# Supplementary Note: A Nanobody Interface on the Helical Face of a Hemerythrin

## The acidic centre of the site

One glutamate on a target helix stands out at this site: in the starting model, four binder side chains gather around it. The target is a hemerythrin from Desulfoluna, possibly one domain of the full protein; hemerythrins are known for carrying oxygen at a pair of iron atoms. The binder is a nanobody. Everything said here about structure and binding comes from computer prediction, not from experiment.

Target sequence: MTEPLVWTEAISVNIPEIDEQHQALFAIINDIIKVHEEQGGPGEILMRIGQLMDYSDRHFLTEEKLMIRHKFPRFVEHNKAHMAYMEQVDLFISDYKTNKQGLIHDMLEFLTHWWREHVSRSDPAYARHIHSD

Starting binder, numbered sequentially along the chain: EVQLVESGGGLVQPGGSLRLSCAASDYTLSTSTTGWYRQAPGKGREFVAAIFTGGRTRYADSVKGRFTISRDNSKNTVYLQMNSLRAEDTAVYYCAALPVGYPGLDYWGQGTQVTVSS

Folding the sequences together gives this model.
Amino acid sequence: MTEPLVWTEAISVNIPEIDEQHQALFAIINDIIKVHEEQGGPGEILMRIGQLMDYSDRHFLTEEKLMIRHKFPRFVEHNKAHMAYMEQVDLFISDYKTNKQGLIHDMLEFLTHWWREHVSRSDPAYARHIHSD
Amino acid sequence: EVQLVESGGGLVQPGGSLRLSCAASDYTLSTSTTGWYRQAPGKGREFVAAIFTGGRTRYADSVKGRFTISRDNSKNTVYLQMNSLRAEDTAVYYCAALPVGYPGLDYWGQGTQVTVSS
């Protein structure tokens, strides 16, 4: 079973809007995990993945505007990670619509791993830059 | 060898329009994300627009409502329609094909100059 995401102060980037958005993203993903564990239908899962994609895009634009405003030197590298995430989730949506077995588990493992890594390892780099700028 | 070639840049007055093209050889653009980036003199390269393999699009806030990205799979070409151009849009525009998974493996064109000036 996929373990839920847990937000703690240890992964705060000390930017309140970003911390709030990270918590909201964790909540959306944890709701998908719960719906899947409760054997929710394909329509419920797809609707929530759509909400995740819309919120992810809004969140990434917020981060990218901060990075550009503060001239973060590794902006392109960070932006490419956002693009790869969105492409991978779009591929999961397409494959899920074709009813491939085991796909939802793989998607949830990808989502939880990606967000743990991104929030704890990638986002602090631009946050440290902003705080020292 | 994978090559991306941008075209359609040039000099245009404020409020004008340009259409950029990105044609690929030895690479099928529909198999990965294609993005447009730009770099103005003395500034870092910034994101402009992207089209994903499934057709979903993404835009920087500074260009939303003015720029449109599209893909023609039969011509293996991605376009950037730029309307209502402003002086701040002056930059070299780069096309990039961004294979999934690794930030170190991507393909970039040589760039095309867009200049918005009276």

The glutamate is target E87. Binder T33 and T53 hydrogen-bond to it, while F52 and V100 pack against it. Around this centre the target offers two kinds of surface. One is greasy, with M83 and M86 under F52 and V76, F75 and M83 under the binder's framework. The other is charged: acidic D57 and E64 pair with binder R58, D90 lies beside R56, and basic K65 and K80 pair with binder D61 and D106. The starting design is the first template, and each candidate is compared with the template of its moment.

## CDR3 beside E87 and K80

Candidate 1 combines V100T/G104K in CDR3. V100 packs on target E87, whereas G104 has no steady target contact. The pair is predicted to be severely damaging, and the template stays as it is. The model finds no reliable placement for this binder, so there are no new contacts to interpret, and the two replacements cannot be told apart.

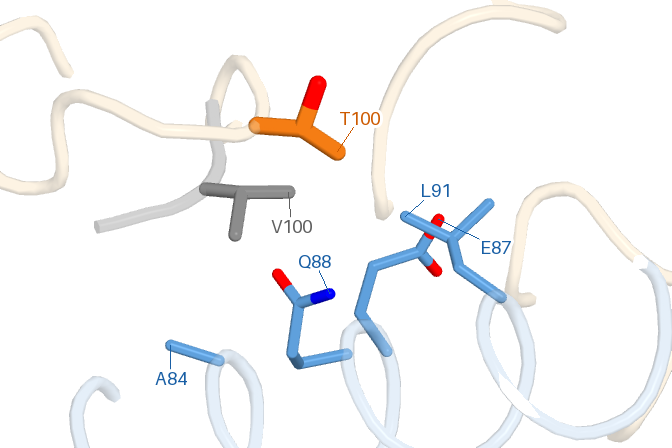
Close-up of V100T, laid onto the earlier design's pose, with the old side chain gray, the new one orange and target residues A84, E87, Q88 and L91 blue. The close-ups each come from a single predicted structure, whose polar contacts are dashed; only those that persist from model to model count as bonds in the text.

Candidate 2 joins CDR3 to CDR2 with F52L/G104W. F52 packs on target M83, M86 and E87; G104 still touches nothing steadily. Predicted affinity rises by a large margin, and both replacements enter the template. L52 keeps M86 and E87 but gives up M83, W104 gains no steady target contact, and framework R45 loses its packing on V76. The contacts therefore do not explain the gain, and the pair alone does not show which replacement brings it.

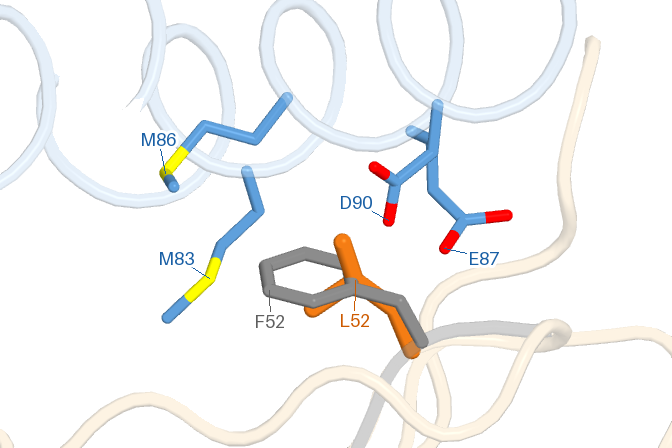
Close-up of F52L near target residues M83, M86, E87 and D90.

## CDR2 over the methionines and acids

Candidate 3 carries R58Q/L98V. R58, in CDR2, forms salt bridges with target D57 and E64 and packs on M83 and M86; L98, in CDR3, packs on K80 and M83. The predicted effect is strongly negative, and the template is kept. No trustworthy pose emerges. Glutamine has no charge to offer the two acids, which probably contributes, though L98V may also play a part.

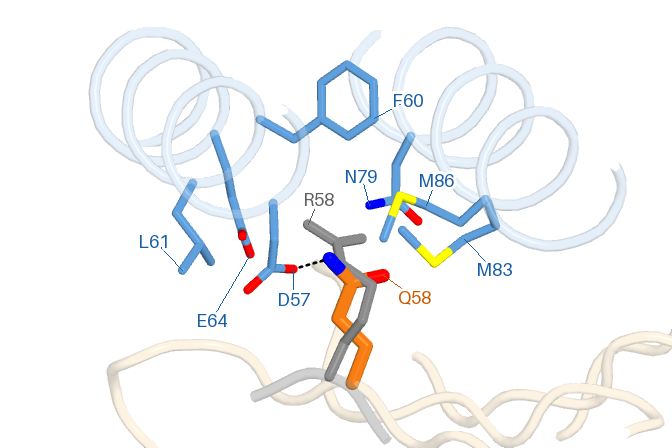
Close-up of R58Q near target residues D57, F60, L61, E64, N79, M83 and M86.

Candidate 4 pairs L52I/R58G. L52 packs on target M86 and E87, and R58 holds the same two acids and two methionines as before. This candidate is predicted to bind far more weakly, so neither replacement is kept. Again the model does not settle on a dependable arrangement. Glycine removes the whole charged side chain, a likely cause, but the share due to isoleucine is unknown.

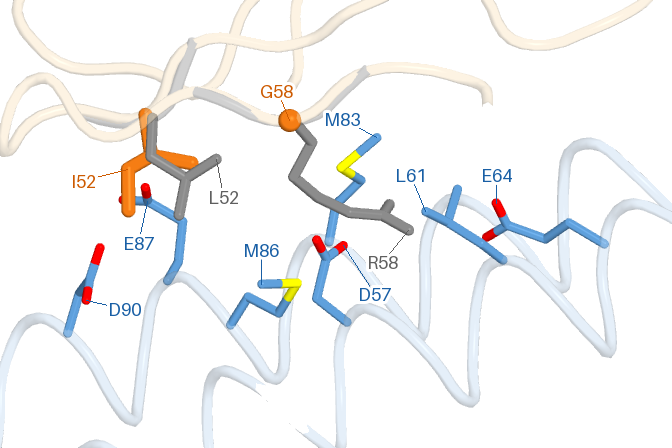
Close-up of R58G/L52I, laid onto the earlier design's pose, near target residues D57, L61, E64, M83, M86, E87 and D90.

Candidate 5 is a single replacement, L52F, which puts the starting phenylalanine back beside W104. L52 touches target M86 and E87. The change is predicted to be advantageous, and F52 joins the template. It packs on M83 as well as M86 and E87, and R45 regains V76, although R58 loses its packing on M83 and P103 its backbone hydrogen bond to K80. The larger aromatic ring probably covers the methionines better. The result also suggests that G104W, not F52L, brought the earlier gain.

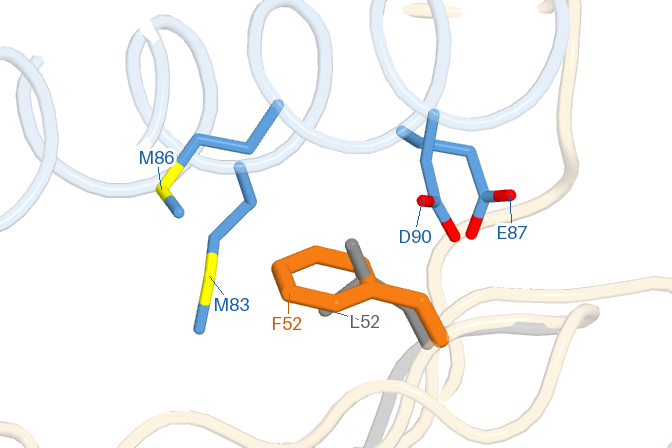
Close-up of L52F near target residues M83, M86, E87 and D90.

Candidate 6 tests Y59V at the edge of CDR2, where Y59 only grazes target L61. The replacement is predicted to be harmful, and the template stands. V59 grazes L61 in the same way, so the target contacts offer no explanation.

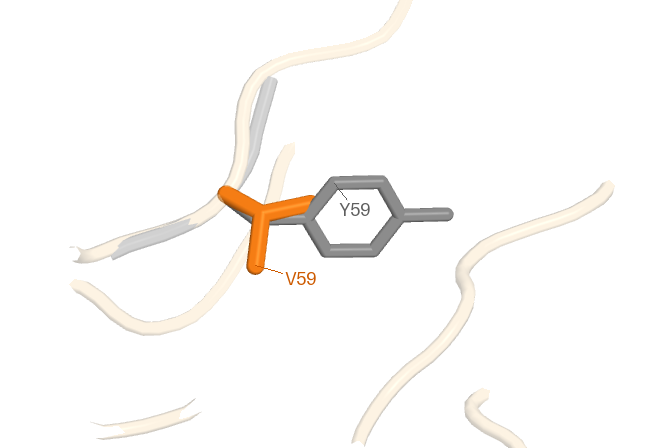
Close-up of Y59V, with no target residue close enough to be drawn.

Candidate 7 makes the replacement F52Y. F52 packs on target M83, M86 and E87. Predicted affinity falls steeply, and phenylalanine remains in the template. Y52 keeps all three contacts, while neighbouring R58 loses its packing on M86. Tyrosine adds a polar hydroxyl to a ring that lies against methionines, which may be the cost, but the contacts account for only part of so large a drop.

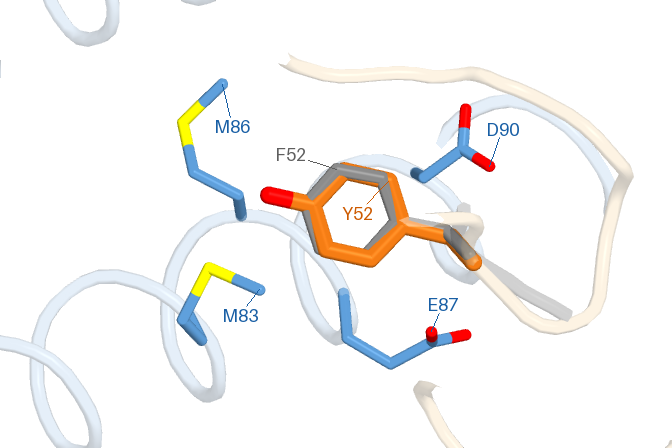
Close-up of F52Y near target residues M83, M86, E87 and D90.

Candidate 8 isolates R58K. R58 bridges target D57 and E64 and packs on M86. Despite the conserved positive charge, the candidate is predicted to bind much more weakly, and R58 is retained. K58 keeps the salt bridge to D57 and packs on M83, but loses E64 and M86; A50 also loses M83. The smaller charged group of lysine seems less able to serve both acids at once.

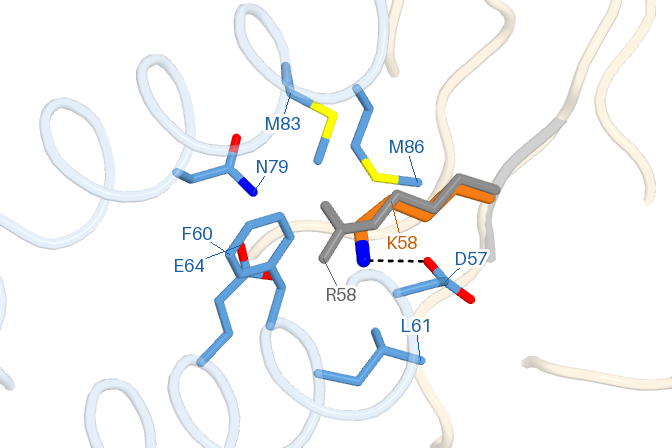
Close-up of R58K near target residues D57, F60, L61, E64, N79, M83 and M86.

## The CDR2 tip, from E87 to D90

Candidate 9 brings together T53R/R56F. T53 hydrogen-bonds to target E87 through both backbone and side chain and packs on it; R56 packs on M53 and D90 and forms a salt bridge with D90. The pair is predicted to be damaging, and the template is unchanged. R53 keeps the backbone hydrogen bond, forms a salt bridge with E87 and reaches L91, while F56 packs on M53, M86 and D90. G54 and P103 gain backbone hydrogen bonds to D90 and K80, and F47 loses F75. With so many contacts gained, the decline is not readily explained.

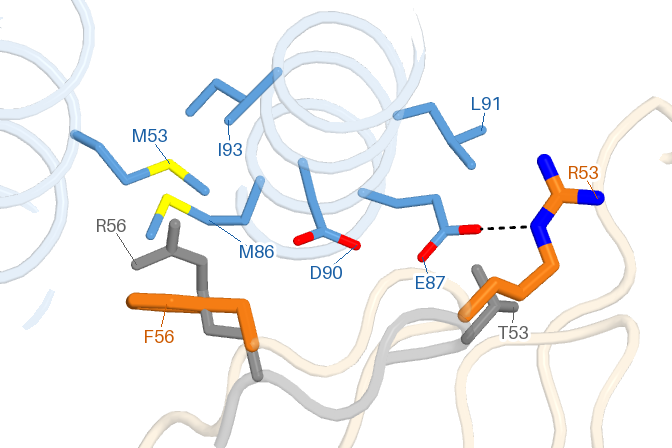
Close-up of R56F/T53R near target residues M53, M86, E87, D90, L91 and I93.

Candidate 10 combines F52V/G54L. F52 covers target M83, M86 and E87, and G54 lightly touches E87 and D90. The predicted effect is strongly negative, so both residues stay as they were. V52 now makes only slight contact with E87 and D90, leaving both methionines, while L54 packs on D90 and L91. R58 shifts its packing from M86 to D57. Valine is probably too small to replace the ring, though G54L may add to the loss.

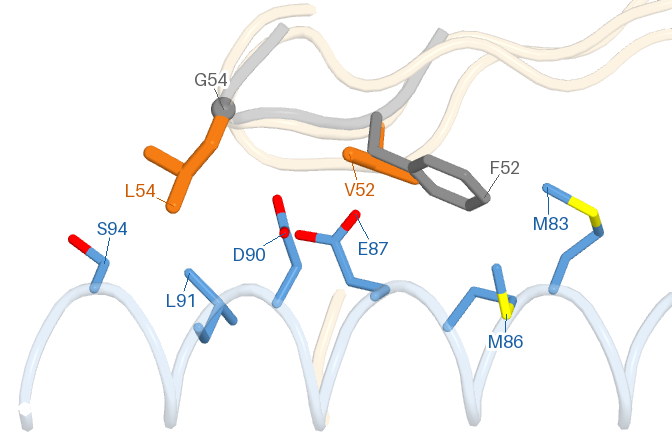
Close-up of F52V/G54L near target residues M83, M86, E87, D90, L91 and S94.

Candidate 11 takes R56F on its own. R56 packs on target M53 and D90 and pairs with D90. The replacement is predicted to be tolerated, with affinity essentially unchanged, and the template keeps arginine. F56 packs on M53 and M86, F52 now also packs on D90, and G54 makes a backbone hydrogen bond to D90. Greasy contact with the methionines may compensate for the lost charge pair. By comparison, the harm in candidate 9 likely comes from T53R.

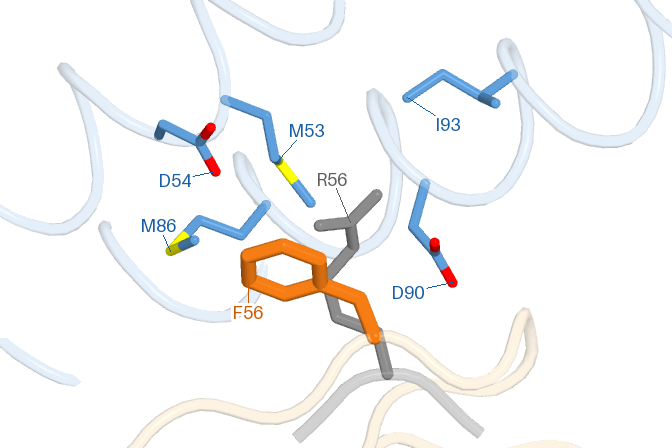
Close-up of R56F near target residues M53, D54, M86, D90 and I93.

## Arginines and their acidic partners

Candidate 12 carries R58V/W104D. R58 bridges target D57 and E64 and packs on M86; W104 only brushes K80. The pair is predicted to be highly damaging, and neither replacement is kept. No firm pose results. Valine cannot pair with the acids, a probable cause, while the effect of W104D remains unresolved.

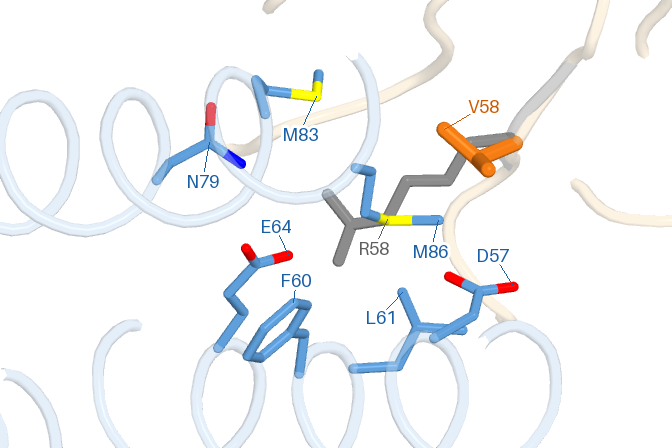
Close-up of R58V, laid onto the earlier design's pose, near target residues D57, F60, L61, E64, N79, M83 and M86.

Candidate 13 alters both arginines with R56S/R58Y. R56 touches target M53 and D90, and R58 holds D57, E64 and M86. Predicted affinity drops sharply, and the template persists. The binder is modelled in a different pose, with S56 hydrogen-bonding to K97 and Y58 packing on P42, G43, L46 and K97. Losing both positive charges probably weakens the hold on the original acidic site.

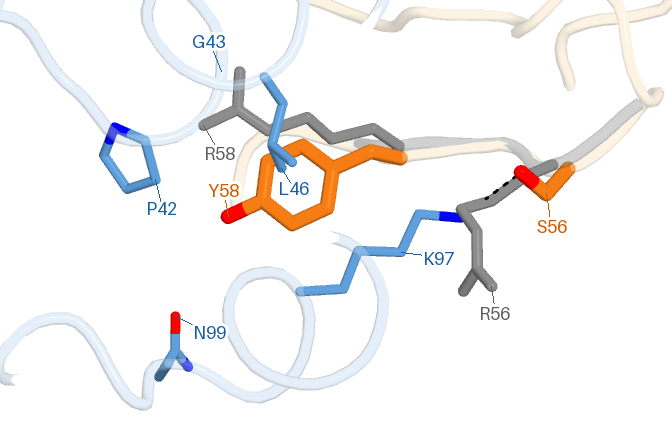
Close-up of R58Y/R56S, with the old binder laid onto the new pose, near target residues P42, G43, L46, K97 and N99.

Candidate 14 returns to the centre with T53I. T53 hydrogen-bonds to target E87 through its backbone and its side chain. The replacement is predicted to be very harmful, and threonine stays. I53 keeps the backbone hydrogen bond and the packing on E87, but its side chain cannot hydrogen-bond. That lost polar contact is the likeliest reason.

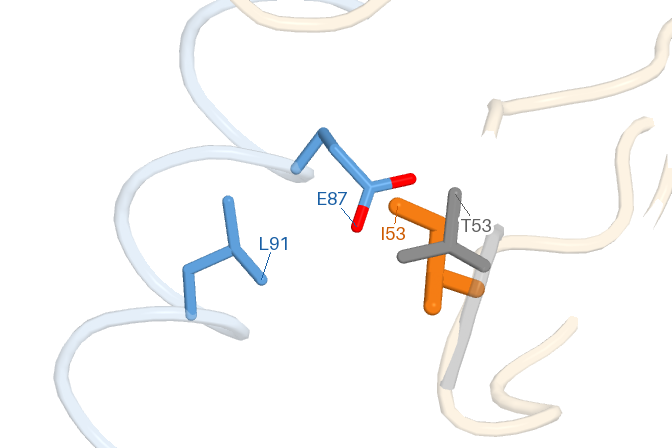
Close-up of T53I near target residues E87 and L91.

Candidate 15 exchanges both arginines for lysine, R56K/R58K. R56 pairs with target D90 and packs on M53; R58 pairs with D57 and E64 and packs on M86. The candidate is predicted to bind far more weakly, and the template holds. The model gives no dependable pose. R58K is costly by itself, so this result says little about R56K.

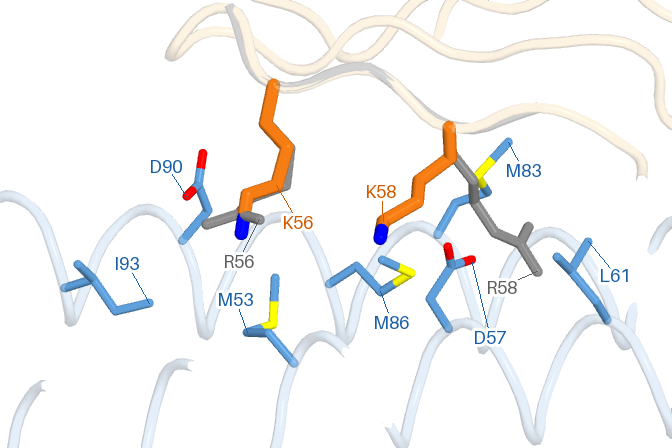
Close-up of R58K/R56K, laid onto the earlier design's pose, near target residues M53, D57, L61, M83, M86, D90 and I93.

## The K80 edge and the floor of CDR2

Candidate 16 replaces P103E in CDR3, where P103 lightly touches target K80. The change is predicted to be harmless, with no real gain or loss, and proline is kept. E103 packs on A84, and R58 regains M83. No salt bridge to K80 appears, so the added charge finds no evident partner.

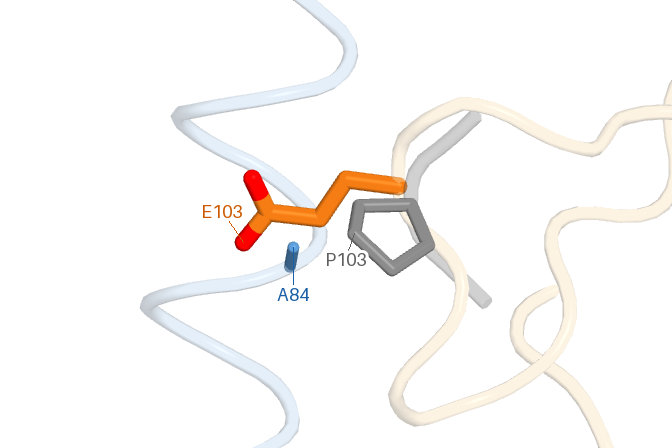
Close-up of P103E near target residue A84.

Candidate 17 joins A50L/R58K. A50 packs on target M83, and R58 serves D57, E64 and M86. The pair is predicted to be severely damaging, and the template is not altered. No convincing pose is found. R58K again suffices as a likely cause, leaving A50L unjudged.

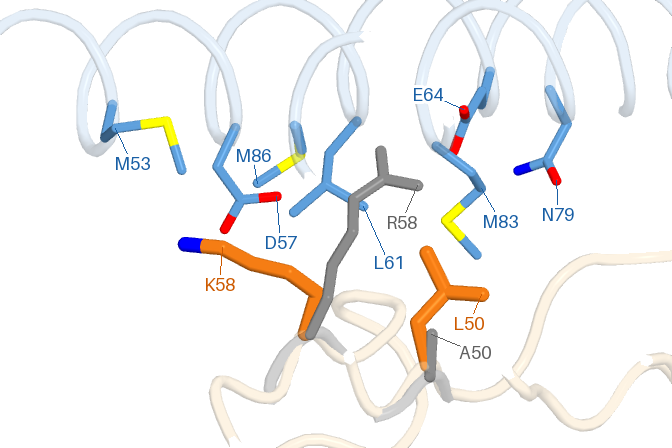
Close-up of R58K/A50L, laid onto the earlier design's pose, near target residues M53, D57, L61, E64, N79, M83 and M86.

## The resulting interface

The best design is the template set by candidate 5. Since F52 is back in place, it differs from the starting binder only by G104W, and it is predicted to bind far more tightly.

Final binder: EVQLVESGGGLVQPGGSLRLSCAASDYTLSTSTTGWYRQAPGKGREFVAAIFTGGRTRYADSVKGRFTISRDNSKNTVYLQMNSLRAEDTAVYYCAALPVGYPWLDYWGQGTQVTVSS

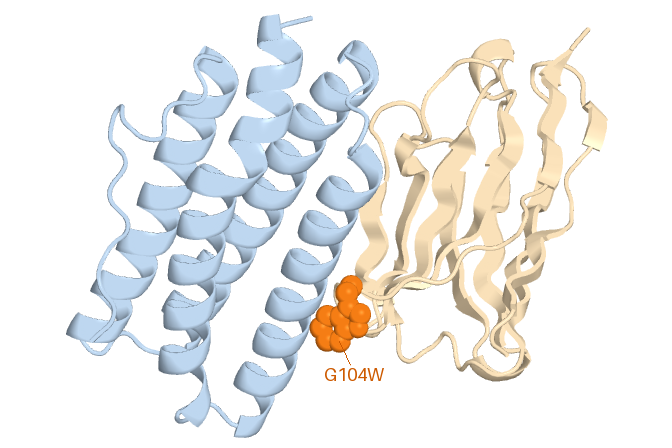
The whole final complex, with the target pale blue, the binder pale orange and the side chain that differs from the start shown as orange spheres.

## What this target wants from a binder

The predictions favor arginine at binder position 58, facing target D57 and E64. Lysine alone is costly there, and every candidate with glutamine, glycine, valine or tyrosine also fares far worse, though always with a second replacement present. Positive charge alone does not appear to be enough.

Position 52 favors phenylalanine over M83, M86 and E87. Leucine is moderately worse and tyrosine much worse; isoleucine and valine appear only in poor pairs. A large, nonpolar aromatic ring is the safest choice, and added polarity is best avoided.

Position 53 favors threonine, a small side chain that can hydrogen-bond to E87. Isoleucine is predicted to be very harmful, and arginine probably harmful despite its salt bridge.

Position 56 is more permissive: arginine beside D90 and phenylalanine against the methionines are predicted to be about equal, while serine and lysine are untested on their own. Position 103 accepts proline or glutamate, and position 59 favors tyrosine over valine, for reasons the contacts do not show.

Position 104 favors tryptophan over glycine, the one lasting improvement, yet its few target contacts leave the benefit unexplained. Lysine and aspartate there appear only in damaging pairs. The effects of V100T, L98V, G54L and A50L likewise remain unseparated. The salt bridges from D61 to K65 and from D106 to K80 are never tested, but they persist in the final model and are reasonable to preserve.